The target is an AMIN domain-containing protein from Myxococcus.

Target sequence: MEPSRQGGASSDVTVSSRRKTLTLVGFQPQASASRVFVRTNEPVSYSVSEQGRVVVLELENTRVDSSNNTLPLDTSFFASPVLRVDPSASGRDVRITIQLRQATPFQARQEGNVISLDFQRTGR

Starting nanobody, numbered sequentially along the chain: QVQLVETGGGLVQAGGSLRLSCVASGGTSSIKVTGWFRQAPGKERDFVAGIILSSGDTYYQDSVKGRFTISRDNAKNTVYLQMNSLKPEDTAVYYCKAGSGGISYYDKELSVWGRGTLVTVSS

Backbone model:
């Protein structure tokens, strides 16, 4: 069975045909959510899919600018559903694999060169 | 090479208290966060508590909030877990984990585990 997918390219963001570059991958625990975010040198088309405890963010036509942006983030030290963020090259794309403690609702948004996934805090 | 050693485990009756210590040695200046995790027989290793060493900000799994307190002594490279009001379901091997990632947008170093210390809570 194929994992479910959610297309996420913003209709308000112009995406060029040029090859883009992933410049930053980050994680920020917040009071109401845990944020995984990526920055690129230009806006990119992206998709998000979810299967079980794994969320995959794919950045289309994007390369990694340095090896530092392929090292995983260990986010397991917080009261947060996000355990690990693992960026990797995938053909002509970049794949960001997000491992969760448990399946968790999230919202994806794009503002210019930044794509953010905000996972609800699981405080129960 | 960072090494972590947990101590303080043992047998305690329900309602009792125990304090675990996690002493770090080696290149400890790279450690930015430390956490406690536990694994009961037949279960996955679960997060218990975490602390950011520079700020002292703490995070707790809900089932231990109010009963457990994580703290640090940066001068001794030691992180503690004070466990109060212990219950039989707290029985597990407790591991500390130290890392440099997840706090800073630019810190992506690998994390390291201790060997664990057994806590047994009898009824």
């Amino acid at each position: 069975m194929e994992p479910s997918r959610q297309g996420g390219a913003s209709s308000d963001v112009t995406v060029s045909s040029r090859r883009k570059t992933l410049t930053l991958v980050g994680f920020q625990p917040q009071a109401s959510a845990s944020r995984v975010f990526v920055r690129t040198n230009e806006p990119v088309s992206y998709s998000v899919s979810e299967q079980g405890r794994v969320v995959v963010l794919e950045l289309e036509n994007t390369r990694v600018d340095s090896s530092n942006n392929t090292l995983p983030l260990d986010t397991s030290f917080f009261a947060s559903p996000v355990l690990r963020v693992d960026p990797s090259a995938s053909g002509r794309d970049v794949r960001i694999t997000i491992q969760l403690r448990q399946a968790t609702p999230f919202q994806a948004r794009q503002e210019g060169n930044v794509i953010s996934l905000d996972f609800q805090r699981t405080g129960r | 090479q960072v090494q972590l050693v947990e101590t303080g485990g043992g047998l305690v009756q329900a309602g009792g208290s125990l304090r675990l210590s996690c002493v770090a040695s080696g290149g400890t200046s790279s450690i930015k966060v430390t956490g406690w995790f536990r694994q009961a027989p037949g279960k996955e290793r679960d997060f218990v508590a975490g602390i950011i060493l520079s700020s002292g900000d703490t995070y707790y799994q809900d089932s231990v909030k109010g009963r457990f307190t994580i703290s640090r002594d940066n001068a001794k490279n030691t992180v503690y877990l004070q466990m109060n009001s212990l219950k039989p379901e707290d029985t597990a091997v407790y591991y500390c984990k130290a890392g440099s990632g997840g706090i800073s947008y630019y810190d992506k170093e690998l994390s390291v585990w201790g060997r664990g210390t057994l806590v047994t809570v009898s009824s």

All structures and effects here are computed rather than measured, each effect coming from a comparison of predicted interfaces.

The first mutant is G102I+Y105F, in the binder's CDR3. Gly102 grazes the target's Phe27, Asp74, Thr75 and Phe78, while Tyr105 rests on its Leu24. In the prediction, the change seems to hurt. No reliable pose emerges, so the cause could be either the branched isoleucine or the missing tyrosine hydroxyl.

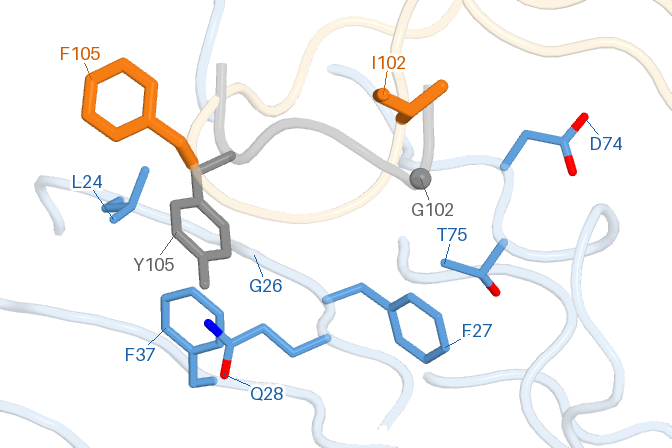
G102I and Y105F near target Leu24, Phe27 and Asp74, with old side chains gray, new ones orange and target residues blue. In every panel, a dashed line is a polar contact in that particular model; the description keeps to bonds found in a majority of the models.

T34F+G102L pairs another replacement of Gly102 with one at CDR1's Thr34, which only skims the target's Phe77. The resulting binder is predicted to be about as tight as the starting design. Leu102 lies against target Phe78 and forms a backbone hydrogen bond with Phe27, while Phe34 remains peripheral. The salt bridge from binder Glu44 to target Arg53 disappears, perhaps offsetting the gains.

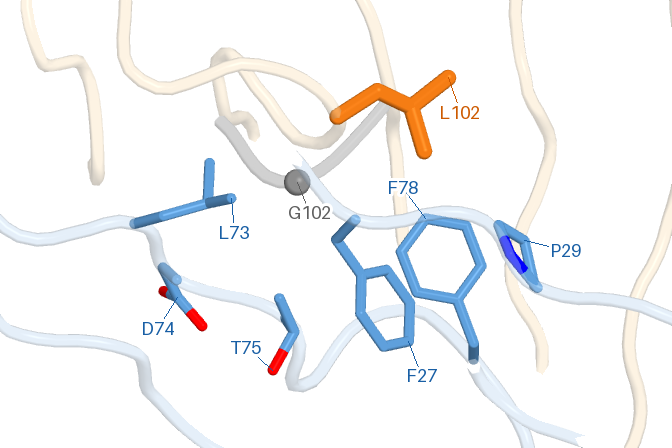
G102L beside target Phe27, Pro29 and Phe78.

G102L+D107T combines the same leucine with a mutation at CDR3's Asp107, which has no lasting target contact. The pair is predicted to improve binding and becomes the best design so far. Leu102 again bonds to the target's Phe27 backbone and now covers both Pro29 and Phe78, while Thr107 brushes Asn68 and Leu71. Binder Ser104 gains a backbone bond to target Val25, though Glu44 loses its bridge. Backbone pairing and nonpolar burial probably help, but neither mutation is tested alone.

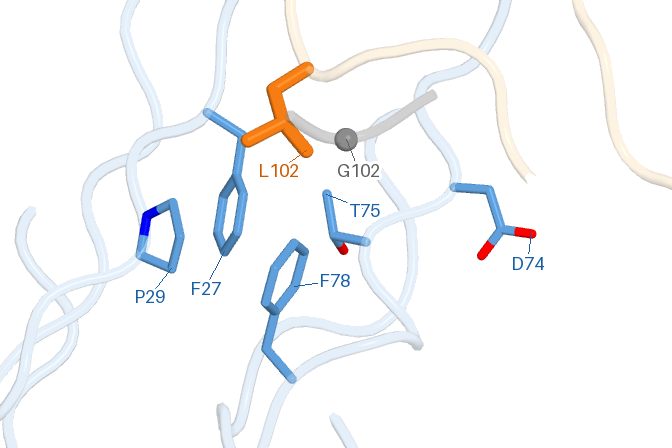
G102L with target Phe27, Pro29 and Phe78.

V33I+K97M+S104D+Y105R alters well-connected binder residues. Val33 sits on target Phe77 and Phe78, and Lys97 bridges to Asp74, bonds to Ser76 and leans on Phe77. Ser104 bonds to target Val25 and Asn69, and Tyr105 contacts Leu24 and Asn68. The predicted complex is far looser than with the best design so far, and has no dependable pose. Methionine cannot reproduce lysine's salt bridge, one plausible cause among several.

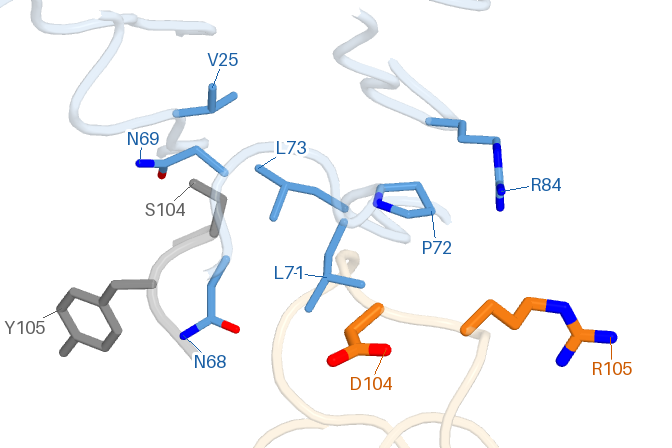
S104D and Y105R, overlaid on the earlier pose, near target Val25, Asn68 and Asn69.

In T34I+I52V+G99A+E109D, the binder's Thr34 and Gly99 start out grazing target Phe77, CDR2's Ile52 rests on Phe78, and Glu109 lies against Pro72. Modelled engagement of the target wanes sharply. The binder shifts, Ala99 presses on Phe77, Val52 loses Phe78, and the backbone bonds to target Phe27 and Val25 break. Asp109 ends up near the target's Asp74, where like charges probably repel.

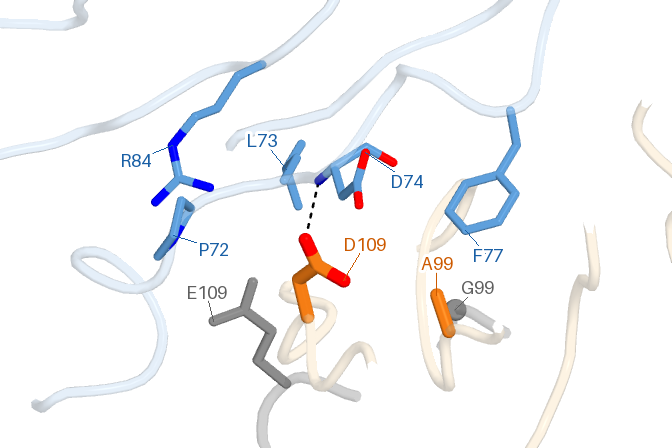
E109D and G99A near target Pro72, Asp74 and Phe77.

S104G+Y106D+T107L+S111D stays within CDR3. Ser104 holds target Val25 and Asn69, Tyr106 and Thr107 skim Asn68 and Leu71, and Ser111 hydrogen-bonds to Asp74. By prediction, this mutant should bind far less tightly than the best design so far. It finds no convincing pose. Putting an acid in place of a hydrogen-bond donor to Asp74 is a reasonable suspect.

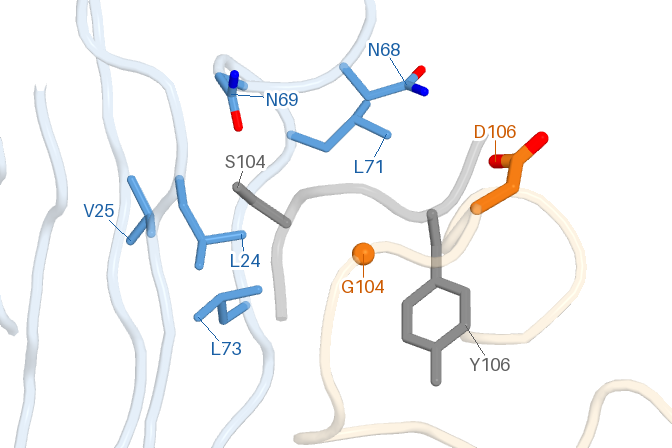
S104G and Y106D, overlaid on the earlier pose, near target Val25, Asn68 and Leu71.

I103Q changes only CDR3's Ile103, which rests on the target's Leu24. The mutation seems to help predicted binding and is carried forward. Gln103 lightly touches target Leu24, Val25, Gly26, Phe37 and Leu73, and its neighbor Ser104 now nestles against target Asn69. A flexible, polar side chain may let the loop settle better, although such faint contacts do not fully explain the gain.

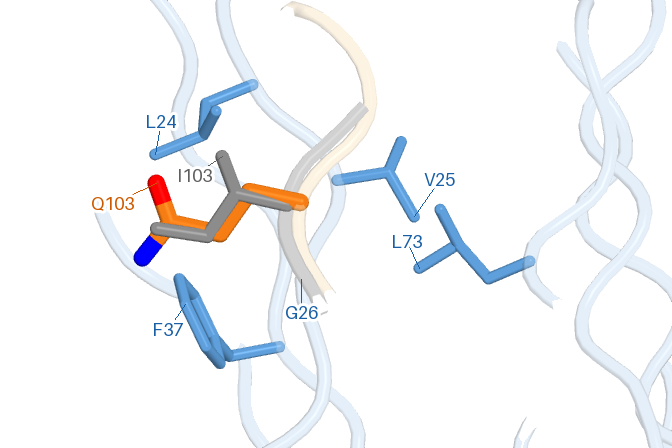
I103Q among target Leu24, Val25, Gly26, Phe37 and Leu73.

K108P replaces a CDR3 lysine that just reaches the target's Leu71. The resulting binder is predicted to be looser than the best design so far. Pro108 does lie against target Asp74, but proline restricts the backbone, and here that constraint or the lost charge may cost more than the contact returns.

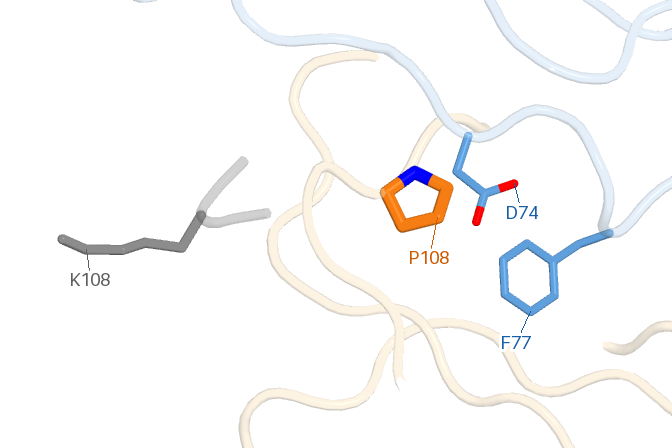
K108P by target Asp74 and Phe77, with the old binder overlaid on the new pose.

D57K+Y106V+K108P+E109V puts that proline in different company. The binder's Asp57, in CDR2, and Tyr106 have no stable target contact, Lys108 grazes target Leu71, and Glu109 rests on Pro72. The combination is predicted to improve binding, and all four mutations are kept.

The binder moves to a new pose. Pro108 forms a backbone hydrogen bond with target Asp74 and fits against Phe77 and Phe78, Val109 meets Leu71, and Glu44 regains target Arg53. Lys57 and Val106 make no steady contact, and the backbone bonds to target Phe27 and Val25 are lost. Since proline alone fared worse, its value apparently depends on the accompanying mutations, perhaps the exchange of an acid for a nonpolar residue at 109.

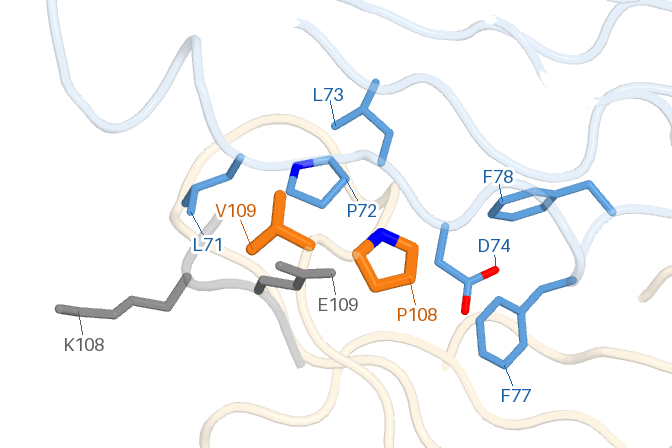
K108P and E109V along target Leu71, Asp74, Phe77 and Phe78, with the old binder overlaid on the new pose.

V109M lengthens the binder side chain resting on target Leu71. The modelled complex is likely no tighter or looser than with the best design so far, so valine stays. Met109 reaches target Asn68 and Leu73 as well as Leu71. The added contact may be cancelled by the cost of ordering a flexible side chain.

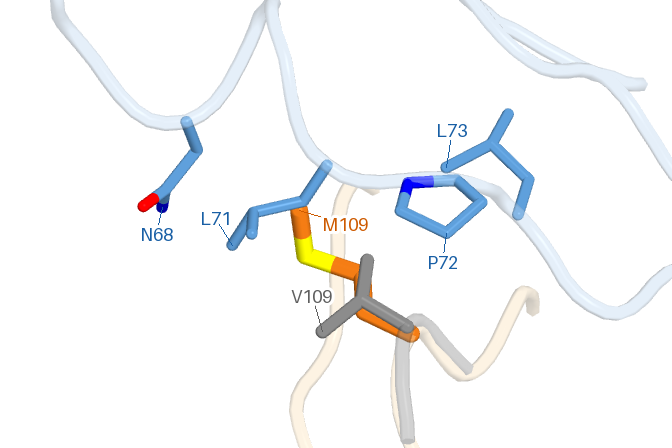
V109M beside target Asn68, Leu71 and Leu73.

V33E+G35L+Y105F+V109N spans CDR1 and CDR3. Val33 sits on target Phe77, Gly35 skims the same ring, Tyr105 brushes Gln28, and Val109 covers Leu71. Predicted engagement falls steeply, leaving no trustworthy pose. Glutamate and asparagine are poor partners for those greasy surfaces, and leucine may not fit in a glycine's space.

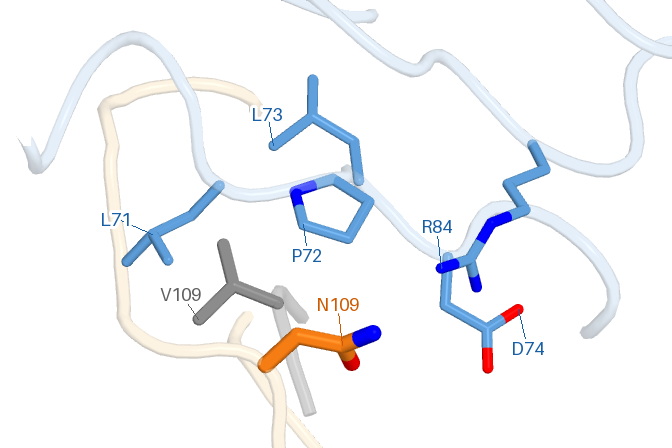
V109N near target Leu71, Pro72 and Leu73.

G35A+S111L enlarges the binder's Gly35, at the edge of target Phe77, and Ser111, which bonds to target Asp74. This mutant should bind far less tightly than the best design so far, according to the prediction. Ala35 now contacts Phe77, but the binder's own Phe37 loses that ring, and Leu111 offers Asp74 no hydrogen bond. The Glu44 bridge and Val109's hold on target Leu71 also go. Crowding and the lost hydroxyl may both contribute.

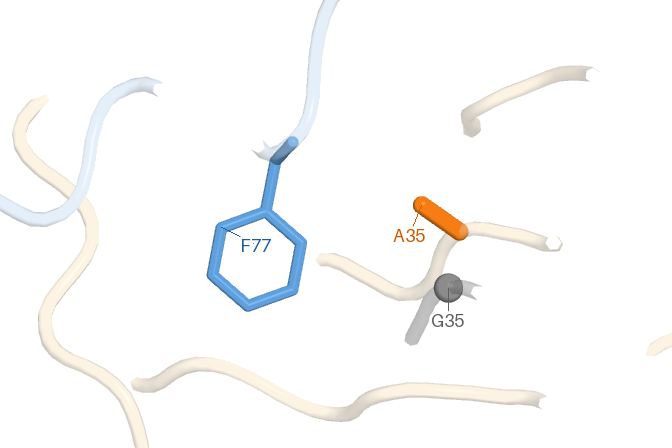
G35A next to target Phe77.

P108Q removes the binder proline that bonds through its backbone to target Asp74 and fits against Phe77 and Phe78. The change seems to hurt predicted binding. Gln108 merely brushes target Pro72 and Leu73. This single mutation shows that proline matters in the present design, probably by shaping the loop and offering a nonpolar ring to the phenylalanines.

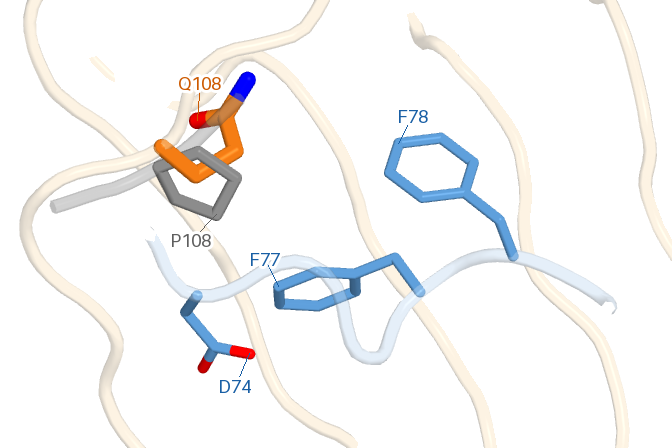
P108Q near target Asp74, Phe77 and Phe78.

In V33R+I52V+G99T+S111T, binder Val33 and Gly99 originally face target Phe77, Ile52 skims Phe78, and Ser111 bonds to Asp74. The resulting binder is predicted to be much looser than the best design so far. With no credible pose, the cause is uncertain, but arginine and threonine may overfill the space around Phe77.

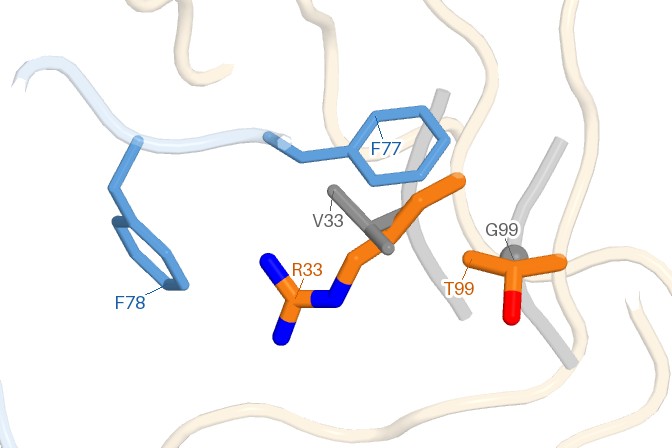
V33R and G99T by target Phe77 and Phe78.

G99R+P108G changes the CDR3 glycine grazing target Phe77 and the proline lying on Asp74, Phe77 and Phe78. The pair is predicted to impair binding greatly. Arg99 contacts Phe77 and bonds to the Asp74 backbone, but the pose shifts, Gly108 bonds to target Pro72 instead, and Val109 leaves Leu71. The new bonds apparently cannot make up for a displaced, more flexible loop.

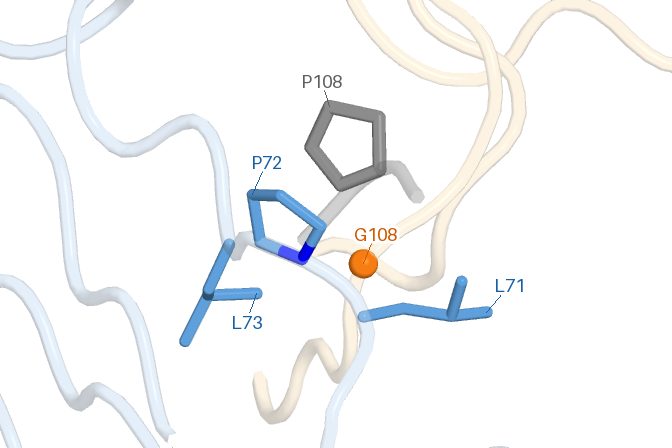
P108G near target Leu71, Pro72 and Leu73, with the old binder overlaid on the new pose.

I52A+A98P+G99Q+S111K alters binder Ile52, which skims target Phe78, Ala98 and Gly99, which skim Phe77, and Ser111, the partner of Asp74. The predicted complex is likely far looser than with the best design so far, and no pose is well supported. Lysine could in principle pair with Asp74, but it may be too long here, while proline and glutamine may distort the base of CDR3.

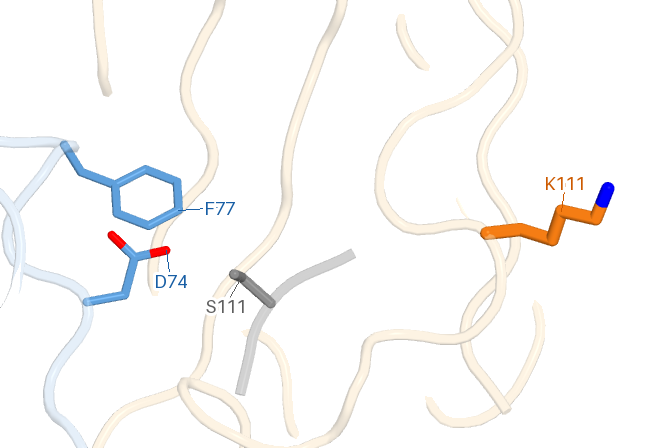
S111K, overlaid on the earlier pose, near target Asp74 and Phe77.

The best design overall carries D57K+G102L+I103Q+Y106V+D107T+K108P+E109V. It is predicted to bind far better than the starting nanobody, with moderate confidence in its interface.

Final sequence: QVQLVETGGGLVQAGGSLRLSCVASGGTSSIKVTGWFRQAPGKERDFVAGIILSSGKTYYQDSVKGRFTISRDNAKNTVYLQMNSLKPEDTAVYYCKAGSGLQSYVTPVLSVWGRGTLVTVSS

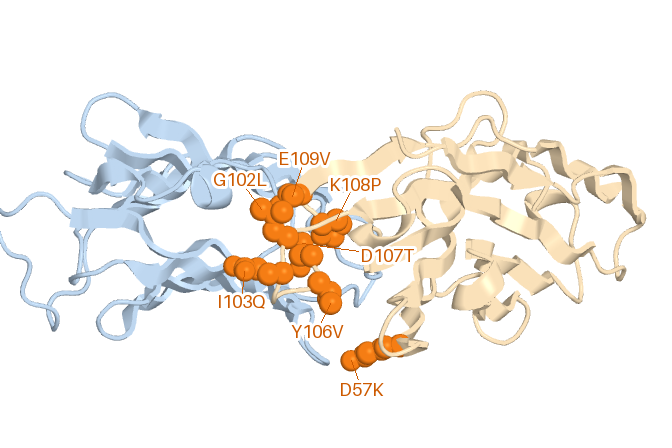
The final complex, with the target pale blue, the binder pale orange and side chains that differ from the start as orange spheres.

The predictions favor a binder that grips the target's loop from Leu71 to Ala79. Target Phe77 and Phe78 take nonpolar and aromatic partners, supplied between them by binder Val33, Phe37, Phe47, Tyr59 and Pro108. Target Asp74 takes a positive charge from Lys97, a small hydroxyl from Ser111 and a backbone bond from Pro108, whose benefit depends on the surrounding sequence. Target Leu71 suits valine or methionine at binder position 109, with Thr107 covering Leu73. The binder's framework acids Glu44 and Asp46 pair with target Arg53 and Arg101.

The predictions also favor keeping binder Gly35 and Gly99 small, retaining Val33, Ile52 and Ser111, and keeping acids away from target Asp74. Every mutant that changed one of those five residues fared far worse, though always alongside other mutations. Extra contacts do not by themselves improve predicted binding, and are best avoided when they dislodge the binder from Asp74 and the two phenylalanines.